Interviewer: How does a binder grip a surface crowded with negative charge, yet broken up by tyrosine rings and a glycine-rich loop? That is the problem posed by this site on a DUF1878 domain-containing protein from the Terrabacteria group.

The target sequence is: MEKKIEDYIYELEQLIERADKENDKYLFQDPAYEIMEEIEELDNAFEFVEPIFLLIERSPDIDFGGPGPFGSFLETFYHNGYEDILVKSLQRKPKEYTIHLLERLCNDESNPKRKEYYTLLDSLEH

The starting minibinder, of 88 residues, is: MKGVYSLVTQNAPLIKELLEEVRRTSPLSPEEAAAIDRLAELLDELMEAEAAGASPRELMRIRYDIFEVLGNNRRIVKQAKALLEAAQ

The two are predicted to dock like this:
């Protein structure tokens, strides 16, 4: 029986809580890279995108990395639905980390929605 | 133990070899070539630190630097993974 989405999210949530309590980003980032790689190999990997954004939204602002284990996974869905879910997350509850992910989108000069992302970014920096 | 990030933790020499093969088999931008050079340096540092008995925290710091370079260079990761899968 394979692990379910909620089982993976619970593991990641526990790592975030530990990193926050101990003020030690490596306690999240080091094991999370391997967890996210395992998730990426699943047939239903895309189903994790929204739950990961929801987890970030409810979590303390630890150093998630640049791009970190979440960002490196999420960005594999670039041009395949990731951008719209990121925008929804930012509209729901902007977080320092998801704002950084938006900044990374703005670096792609070839993206036809680049102006939309810049407009959103400007609105969030007020 | 199926991927590129897991190999950094479990078999740094193999991932270093895979990245060298990516350099030889793929057209790379100057930035991508520099990233492979940086990864090779960091993987050497990791292996040296492991041999010297470095603390778990120091090893995590070095792996973090490796993971961040990989995370910023998704095309390199994808190609290394294809080579890993081909090698079985």

Designer: Every structure here, and every gain, loss or lack of change, is a computed estimate rather than a measurement. Each variant carries substitutions in the binder and is compared with the baseline, the best design so far.

Interviewer: Phe67, in binder helix 4, rests against target Asp30 and Tyr33. What does p.Phe67Asp do?

Designer: It is predicted to destabilize the complex severely, and no reliable binding arrangement emerges. Aspartate probably gives up the contact with target Tyr33 while setting a negative charge beside target Asp30.

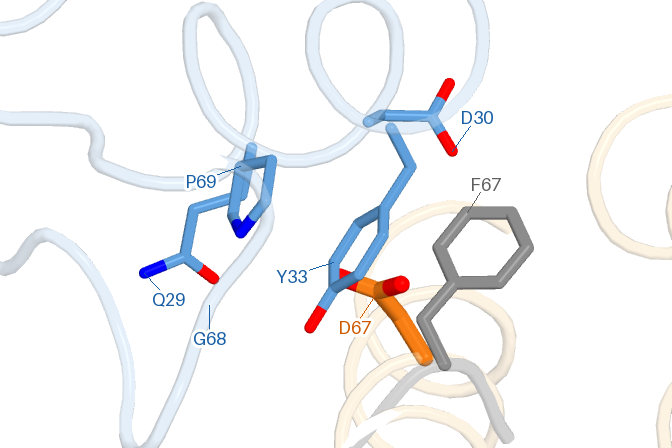
The p.Phe67Asp substitution, overlaid on the baseline pose near target Asp30 and Tyr33, with the old side chain gray, the new one orange and target residues blue. Dashes in these pictures mark polar contacts in a single prediction; the text counts only contacts that most of the models share.

Interviewer: Gly3, in a binder loop, only grazes target Glu37. How does p.Gly3Ser fare?

Designer: It scores below the baseline. The serine lies against target Glu37 and hydrogen-bonds to it, so the contacts don't explain the loss. Perhaps the loop benefits from glycine's backbone freedom.

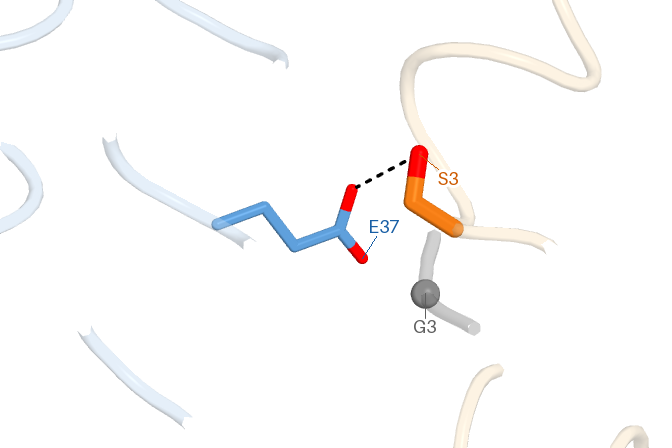
The p.Gly3Ser substitution beside target Glu37.

Interviewer: And p.Met60Lys, where the methionine in binder helix 4 touches target Tyr26 and Asp30?

Designer: The predicted effect is negative. Lysine keeps only the contact with target Tyr26. A charged group is costly to pull away from water, so this spot may prefer a nonpolar side chain despite the nearby acid.

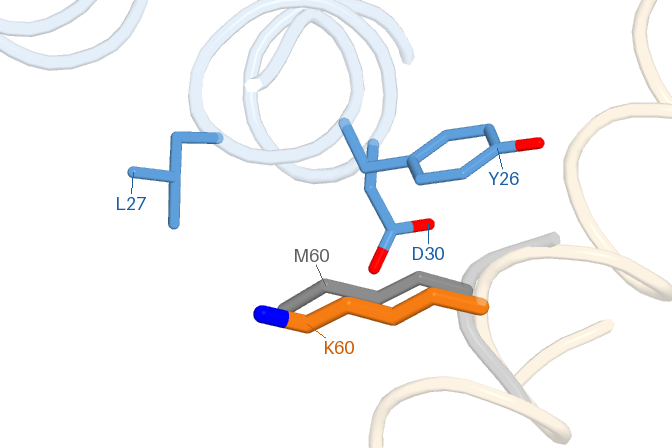
The p.Met60Lys substitution with target Tyr26, Leu27 and Asp30.

Interviewer: In binder helix 1, Thr9 hydrogen-bonds to target Glu34. What comes of p.Thr9Lys?

Designer: It is predicted to improve binding and becomes the baseline. Lysine forms salt bridges with target Asp30 and Glu34, hydrogen-bonds to the backbone of the former and lies along the latter. Its length and positive charge probably let it engage acids that threonine cannot span.

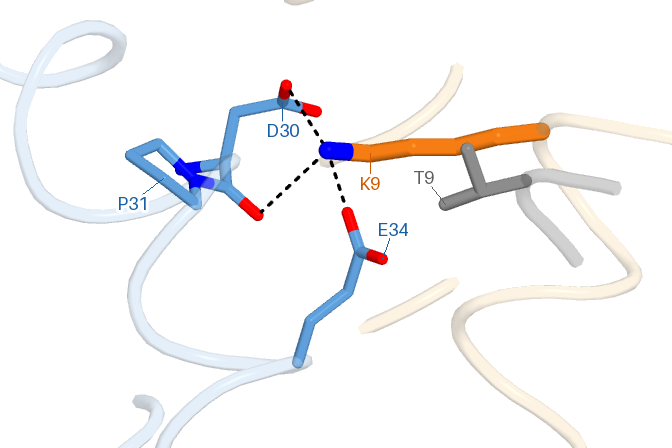
The p.Thr9Lys substitution with target Asp30, Pro31 and Glu34.

Interviewer: Then p.Lys9Thr/p.Met60Ala changes both that bridging lysine and the methionine against target Tyr26 and Asp30. What happens?

Designer: This variant is less likely to bind, by the model. Threonine offers just its hydrogen bond to target Glu34, and alanine touches only target Tyr26. Losing the salt bridges probably hurts, given the previous result, but alanine's share is unclear.

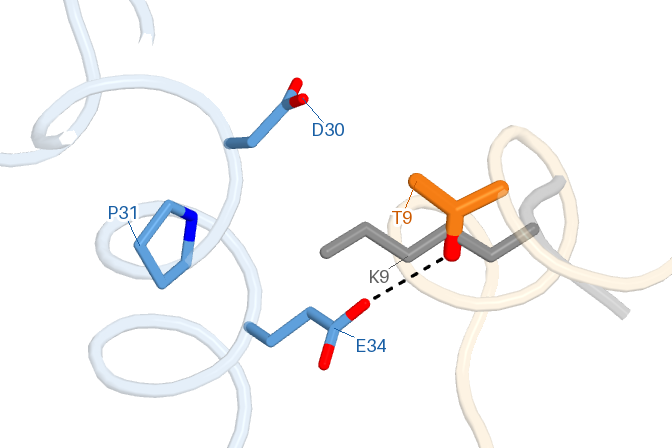
The p.Lys9Thr substitution near target Asp30 and Glu34.

Interviewer: Binder Tyr5, in helix 1, leans on target Tyr33 and Glu37, its backbone hydrogen-bonding to the latter. Binder Arg63, in helix 4, forms a salt bridge with target Asp30. What about p.Tyr5Thr/p.Arg63Asp?

Designer: It scores far below the baseline, with no dependable placement on the target. Threonine offers much less surface than tyrosine, and aspartate would turn attraction into repulsion. Either could be responsible.

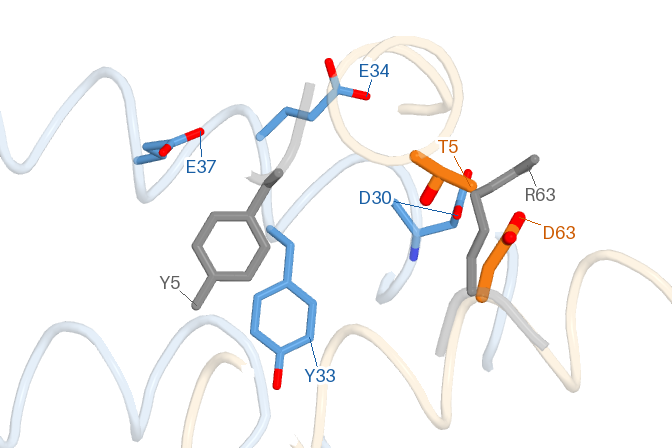
The p.Tyr5Thr/p.Arg63Asp variant overlaid on the baseline pose, with target Asp30, Tyr33 and Glu37.

Interviewer: In binder helix 4, Glu68 hydrogen-bonds to target Tyr33 and the backbone of target Gly66 and Gly68. Binder Asn72 touches target Pro67 and hydrogen-bonds to target Arg104. How does p.Glu68Tyr/p.Asn72His do?

Designer: It is predicted to impair binding greatly, and the modelled complex is too uncertain to read contacts from. The rings may be too bulky beside the target's loop, though their effects cannot be separated.

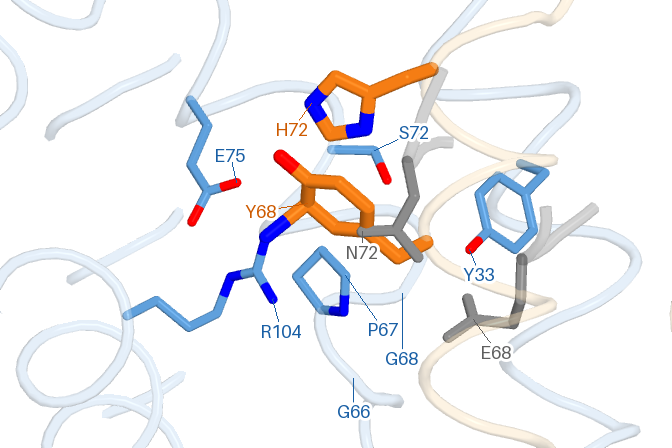
The p.Glu68Tyr/p.Asn72His variant with target Tyr33, Gly66, Pro67 and Arg104.

Interviewer: With p.Lys9Asp/p.Glu68Gln, that same loop-binding glutamate changes along with the lysine that bridges target Asp30 and Glu34. What is the result?

Designer: The predicted effect is strongly negative, and the binder finds no convincing position. Aspartate facing those target acids is the likelier cause, since glutamine preserves glutamate's shape, but this pair alone cannot establish that.

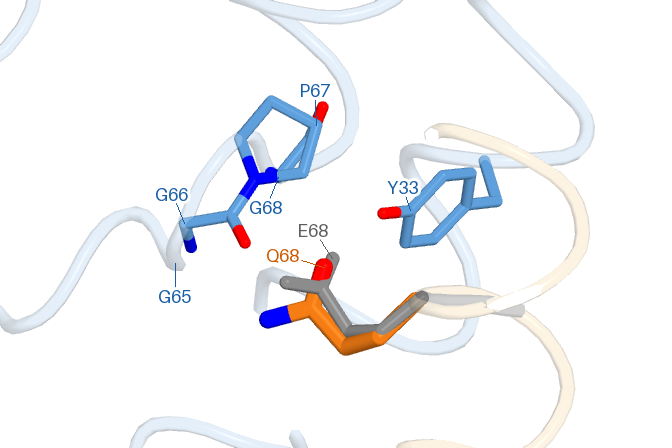
The p.Glu68Gln substitution overlaid on the baseline pose, near target Tyr33, Gly66 and Gly68.

Interviewer: And p.Ser6Thr/p.Glu68Gln? Here the glutamate changes together with Ser6 of binder helix 1, which hydrogen-bonds to target Glu34 in the baseline.

Designer: The pair is predicted to stabilize the complex, and both substitutions are carried forward. Threonine keeps the bond to target Glu34, while glutamine retains only the one to the backbone of target Gly66, which binder Asn72 now also bonds. Shedding a negative charge near an acidic target may help, though neither substitution can take sole credit. The result also points toward binder Asp9 as the previous variant's problem.

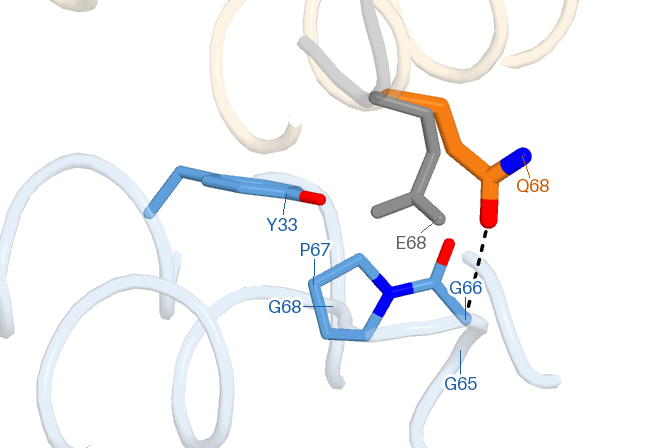
The p.Glu68Gln substitution with target Tyr33 and Gly65 through Gly68.

Interviewer: Arg74, in binder helix 5, forms a salt bridge with target Glu40 and touches target Ser72 and Thr76. What does p.Phe67Met/p.Arg74Asn do, replacing it and the ring against target Asp30 and Tyr33?

Designer: The variant is much less likely to bind, by the model. Methionine touches target Tyr33 alone, and asparagine makes no lasting contact. Asparagine is probably too short, and lacks the charge, to replace arginine, but both substitutions may contribute.

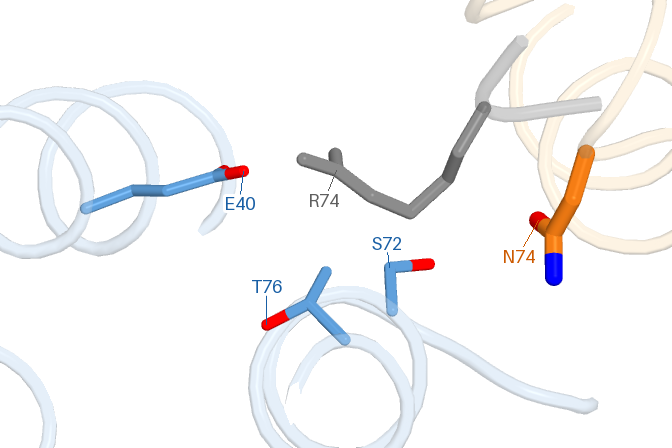
The p.Arg74Asn substitution with target Glu40, Ser72 and Thr76.

Interviewer: Binder Met60 still sits against target Tyr26 and Asp30. How does p.Met60Arg compare?

Designer: It scores below the baseline. Arginine touches both residues but forms no salt bridge, and some contacts elsewhere disappear, including binder Asn72 against target Pro67. As with lysine here, the charge probably brings a cost without finding a partner.

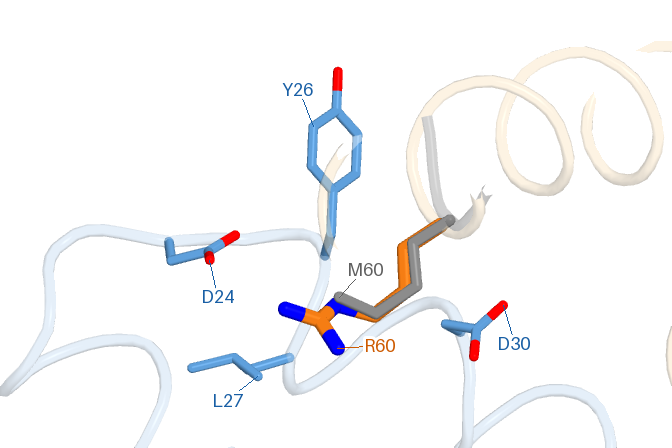
The p.Met60Arg substitution among target Asp24, Tyr26, Leu27 and Asp30.

Interviewer: In binder helix 4, Arg61 lies against target Tyr26, and Gly71 just brushes target Pro67 and Ser72. What follows from p.Arg61Ile/p.Gly71Asn?

Designer: It is predicted to impair binding. Isoleucine still meets target Tyr26, and asparagine touches and hydrogen-bonds to target Tyr33. However, binder Phe67 loses target Asp30, and binder Asn72 loses its bond to target Gly66. A side chain in glycine's place may displace its neighbors, although isoleucine could also matter.

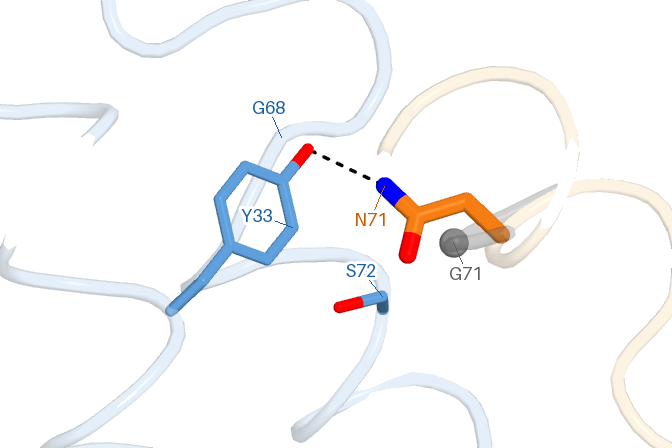
The p.Gly71Asn substitution with target Tyr33, Gly68 and Ser72.

Interviewer: What about p.Arg61Lys alone, at that same contact with target Tyr26?

Designer: The predicted effect is about neutral, so the baseline keeps arginine. Lysine also rests on the ring, with some reshuffling of contacts elsewhere. Either long, positive side chain seems able to do this job.

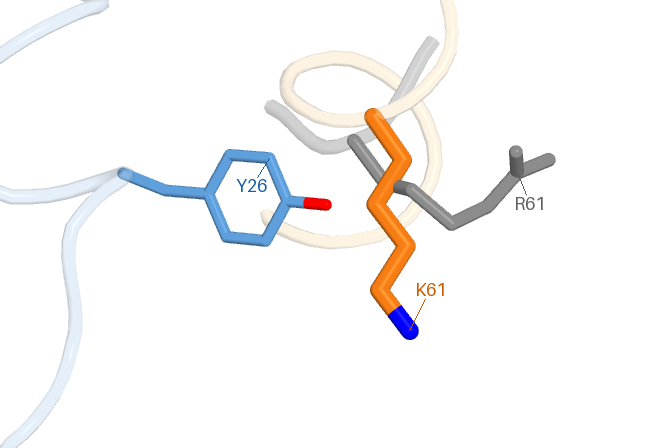
The p.Arg61Lys substitution beside target Tyr26.

Interviewer: Binder Arg63 pairs with target Asp30, while binder Phe67 covers that acid and target Tyr33. How does p.Arg63Lys/p.Phe67His fare?

Designer: It is predicted to destabilize the complex markedly. Lysine preserves the salt bridge, but histidine touches only target Tyr33, and binder Met60 also loses target Asp30. Looser packing around that aspartate may be the cause, and it could stem from either substitution.

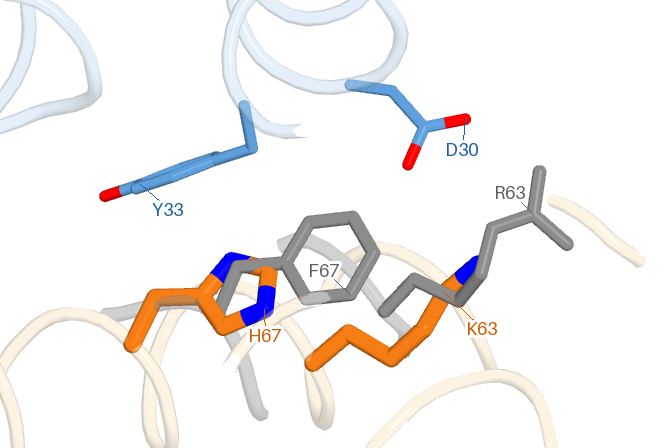
The p.Arg63Lys/p.Phe67His variant with target Asp30 and Tyr33.

Interviewer: Asp65, in binder helix 4, has no persistent target contact, whereas binder Lys9 bridges target Asp30 and Glu34. What does p.Lys9Thr/p.Asp65Glu give?

Designer: It scores far below the baseline. Neither new residue holds a contact with the target. The missing salt bridges are the natural explanation, though a contribution from the glutamate cannot be excluded.

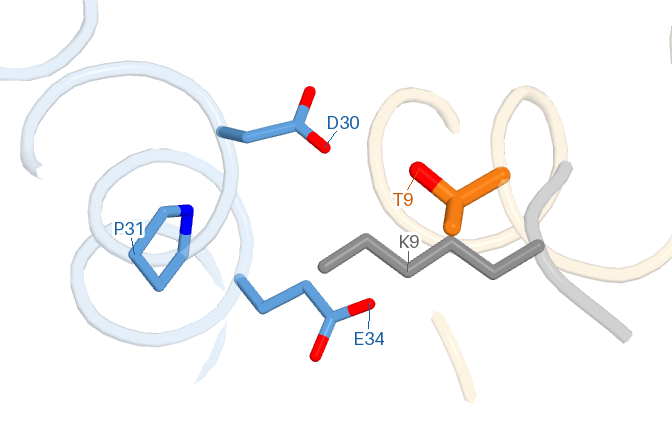
The p.Lys9Thr substitution with target Asp30, Pro31 and Glu34.

Interviewer: And p.Arg63Val/p.Phe67Ser, replacing the arginine paired with target Asp30 and the ring against target Asp30 and Tyr33?

Designer: Binding is far less likely, by the model, which yields no trustworthy arrangement of the complex. Both replacements are short and uncharged, so they probably leave this patch without a charge partner or much packing surface.

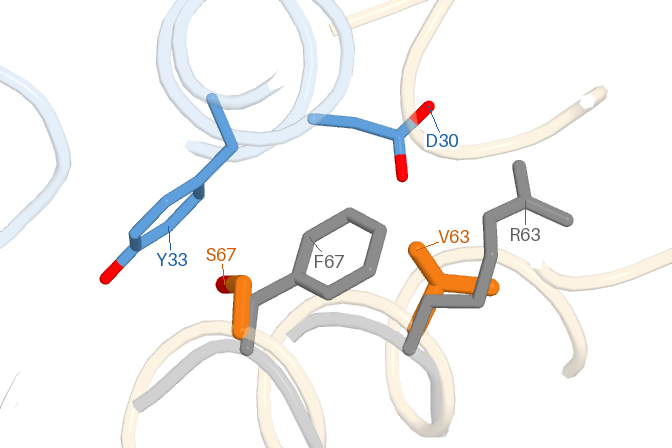
The p.Arg63Val/p.Phe67Ser variant overlaid on the baseline pose, near target Asp30 and Tyr33.

Interviewer: What happens when p.Lys9Tyr alone replaces the lysine spanning target Asp30 and Glu34?

Designer: The predicted effect is large and negative, leaving the binder's placement uncertain. Tyrosine is long and can donate a hydrogen bond, but it is bulky and neutral. That suggests a flexible, positive side chain matters here more than reach alone.

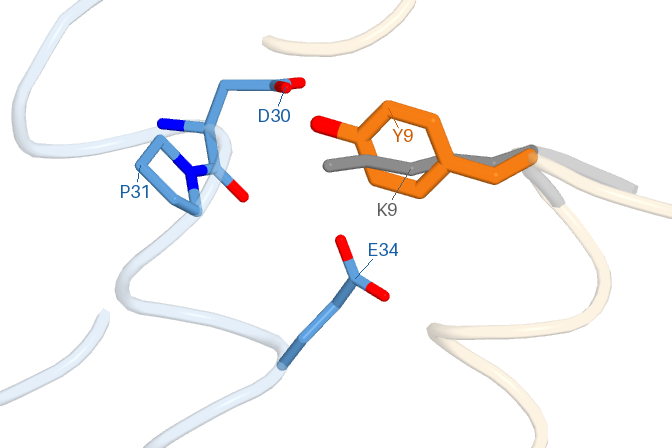
The p.Lys9Tyr substitution overlaid on the baseline pose, near target Asp30 and Glu34.

Interviewer: Binder Arg74 pairs with target Glu40 and lies along target Ser72 and Thr76. What does p.Arg74Met do?

Designer: It is predicted to destabilize the complex. Methionine loses the salt bridge and only skims target Ser72 and Thr76. Arginine's charged tip and extra reach probably both help, which also fits the earlier variant with asparagine here.

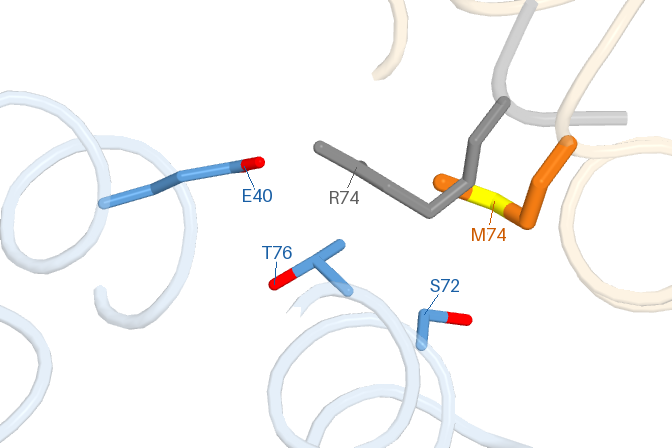
The p.Arg74Met substitution with target Glu40, Ser72 and Thr76.

Interviewer: How does p.Phe67Arg fare, replacing the ring that rests on target Asp30 and Tyr33?

Designer: It scores above the baseline and is kept. Arginine maintains the contact with target Tyr33 and forms a salt bridge with target Asp30. It probably suits this mixed patch because its long chain and flat, charged end can lie against a ring while pairing with an acid.

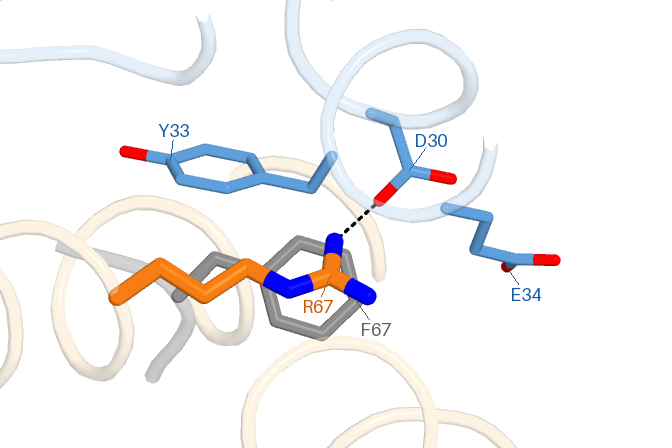
The p.Phe67Arg substitution with target Asp30, Tyr33 and Glu34.

Interviewer: Which design comes out best overall?

Designer: The one carrying p.Ser6Thr/p.Thr9Lys/p.Phe67Arg/p.Glu68Gln. It scores far above the starting design, and its interface is predicted with confidence.

Its sequence is: MKGVYTLVKQNAPLIKELLEEVRRTSPLSPEEAAAIDRLAELLDELMEAEAAGASPRELMRIRYDIRQVLGNNRRIVKQAKALLEAAQ

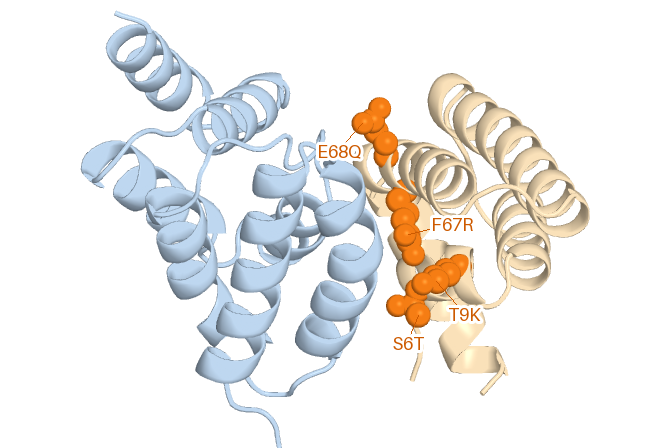
The whole final complex, with the target pale blue, the binder pale orange and the side chains that differ from the start as orange spheres.

Interviewer: So what does this target want from a binder?

Designer: The predictions favor long, positive side chains placed where they can pair with its acids. The clearest cases are binder Lys9, spanning target Asp30 and Glu34, and binder Arg67, serving both target Asp30 and Tyr33. Binder Arg63 also pairs with target Asp30, though it changes only in double variants. Arginine is favored at binder position 74 too, although in the final model it meets target Glu75, while binder Lys81 pairs with target Glu40 and Glu41.

Around these charges, the predictions favor close packing. Nonpolar Met60 of the binder lies on target Tyr26, alongside binder Tyr64 and either arginine or lysine at position 61. Binder Tyr5 rests on target Tyr33, and the binder backbone from Gly3 to Thr6 hydrogen-bonds to target Glu37. The neutral amides of binder Gln68 and Asn72 meet the target's glycine-rich loop.

On the binder, the predictions argue against acids facing target Asp30 and Glu34, uncharged replacements for Lys9 or Arg74, and serine in place of Gly3. Paired substitutions also caution against short side chains at positions 63 and 67 and rings at 68 and 72. Lysine and arginine are both disfavored at position 60, so even on this acidic surface, added positive charge appears to help only where it can form a salt bridge.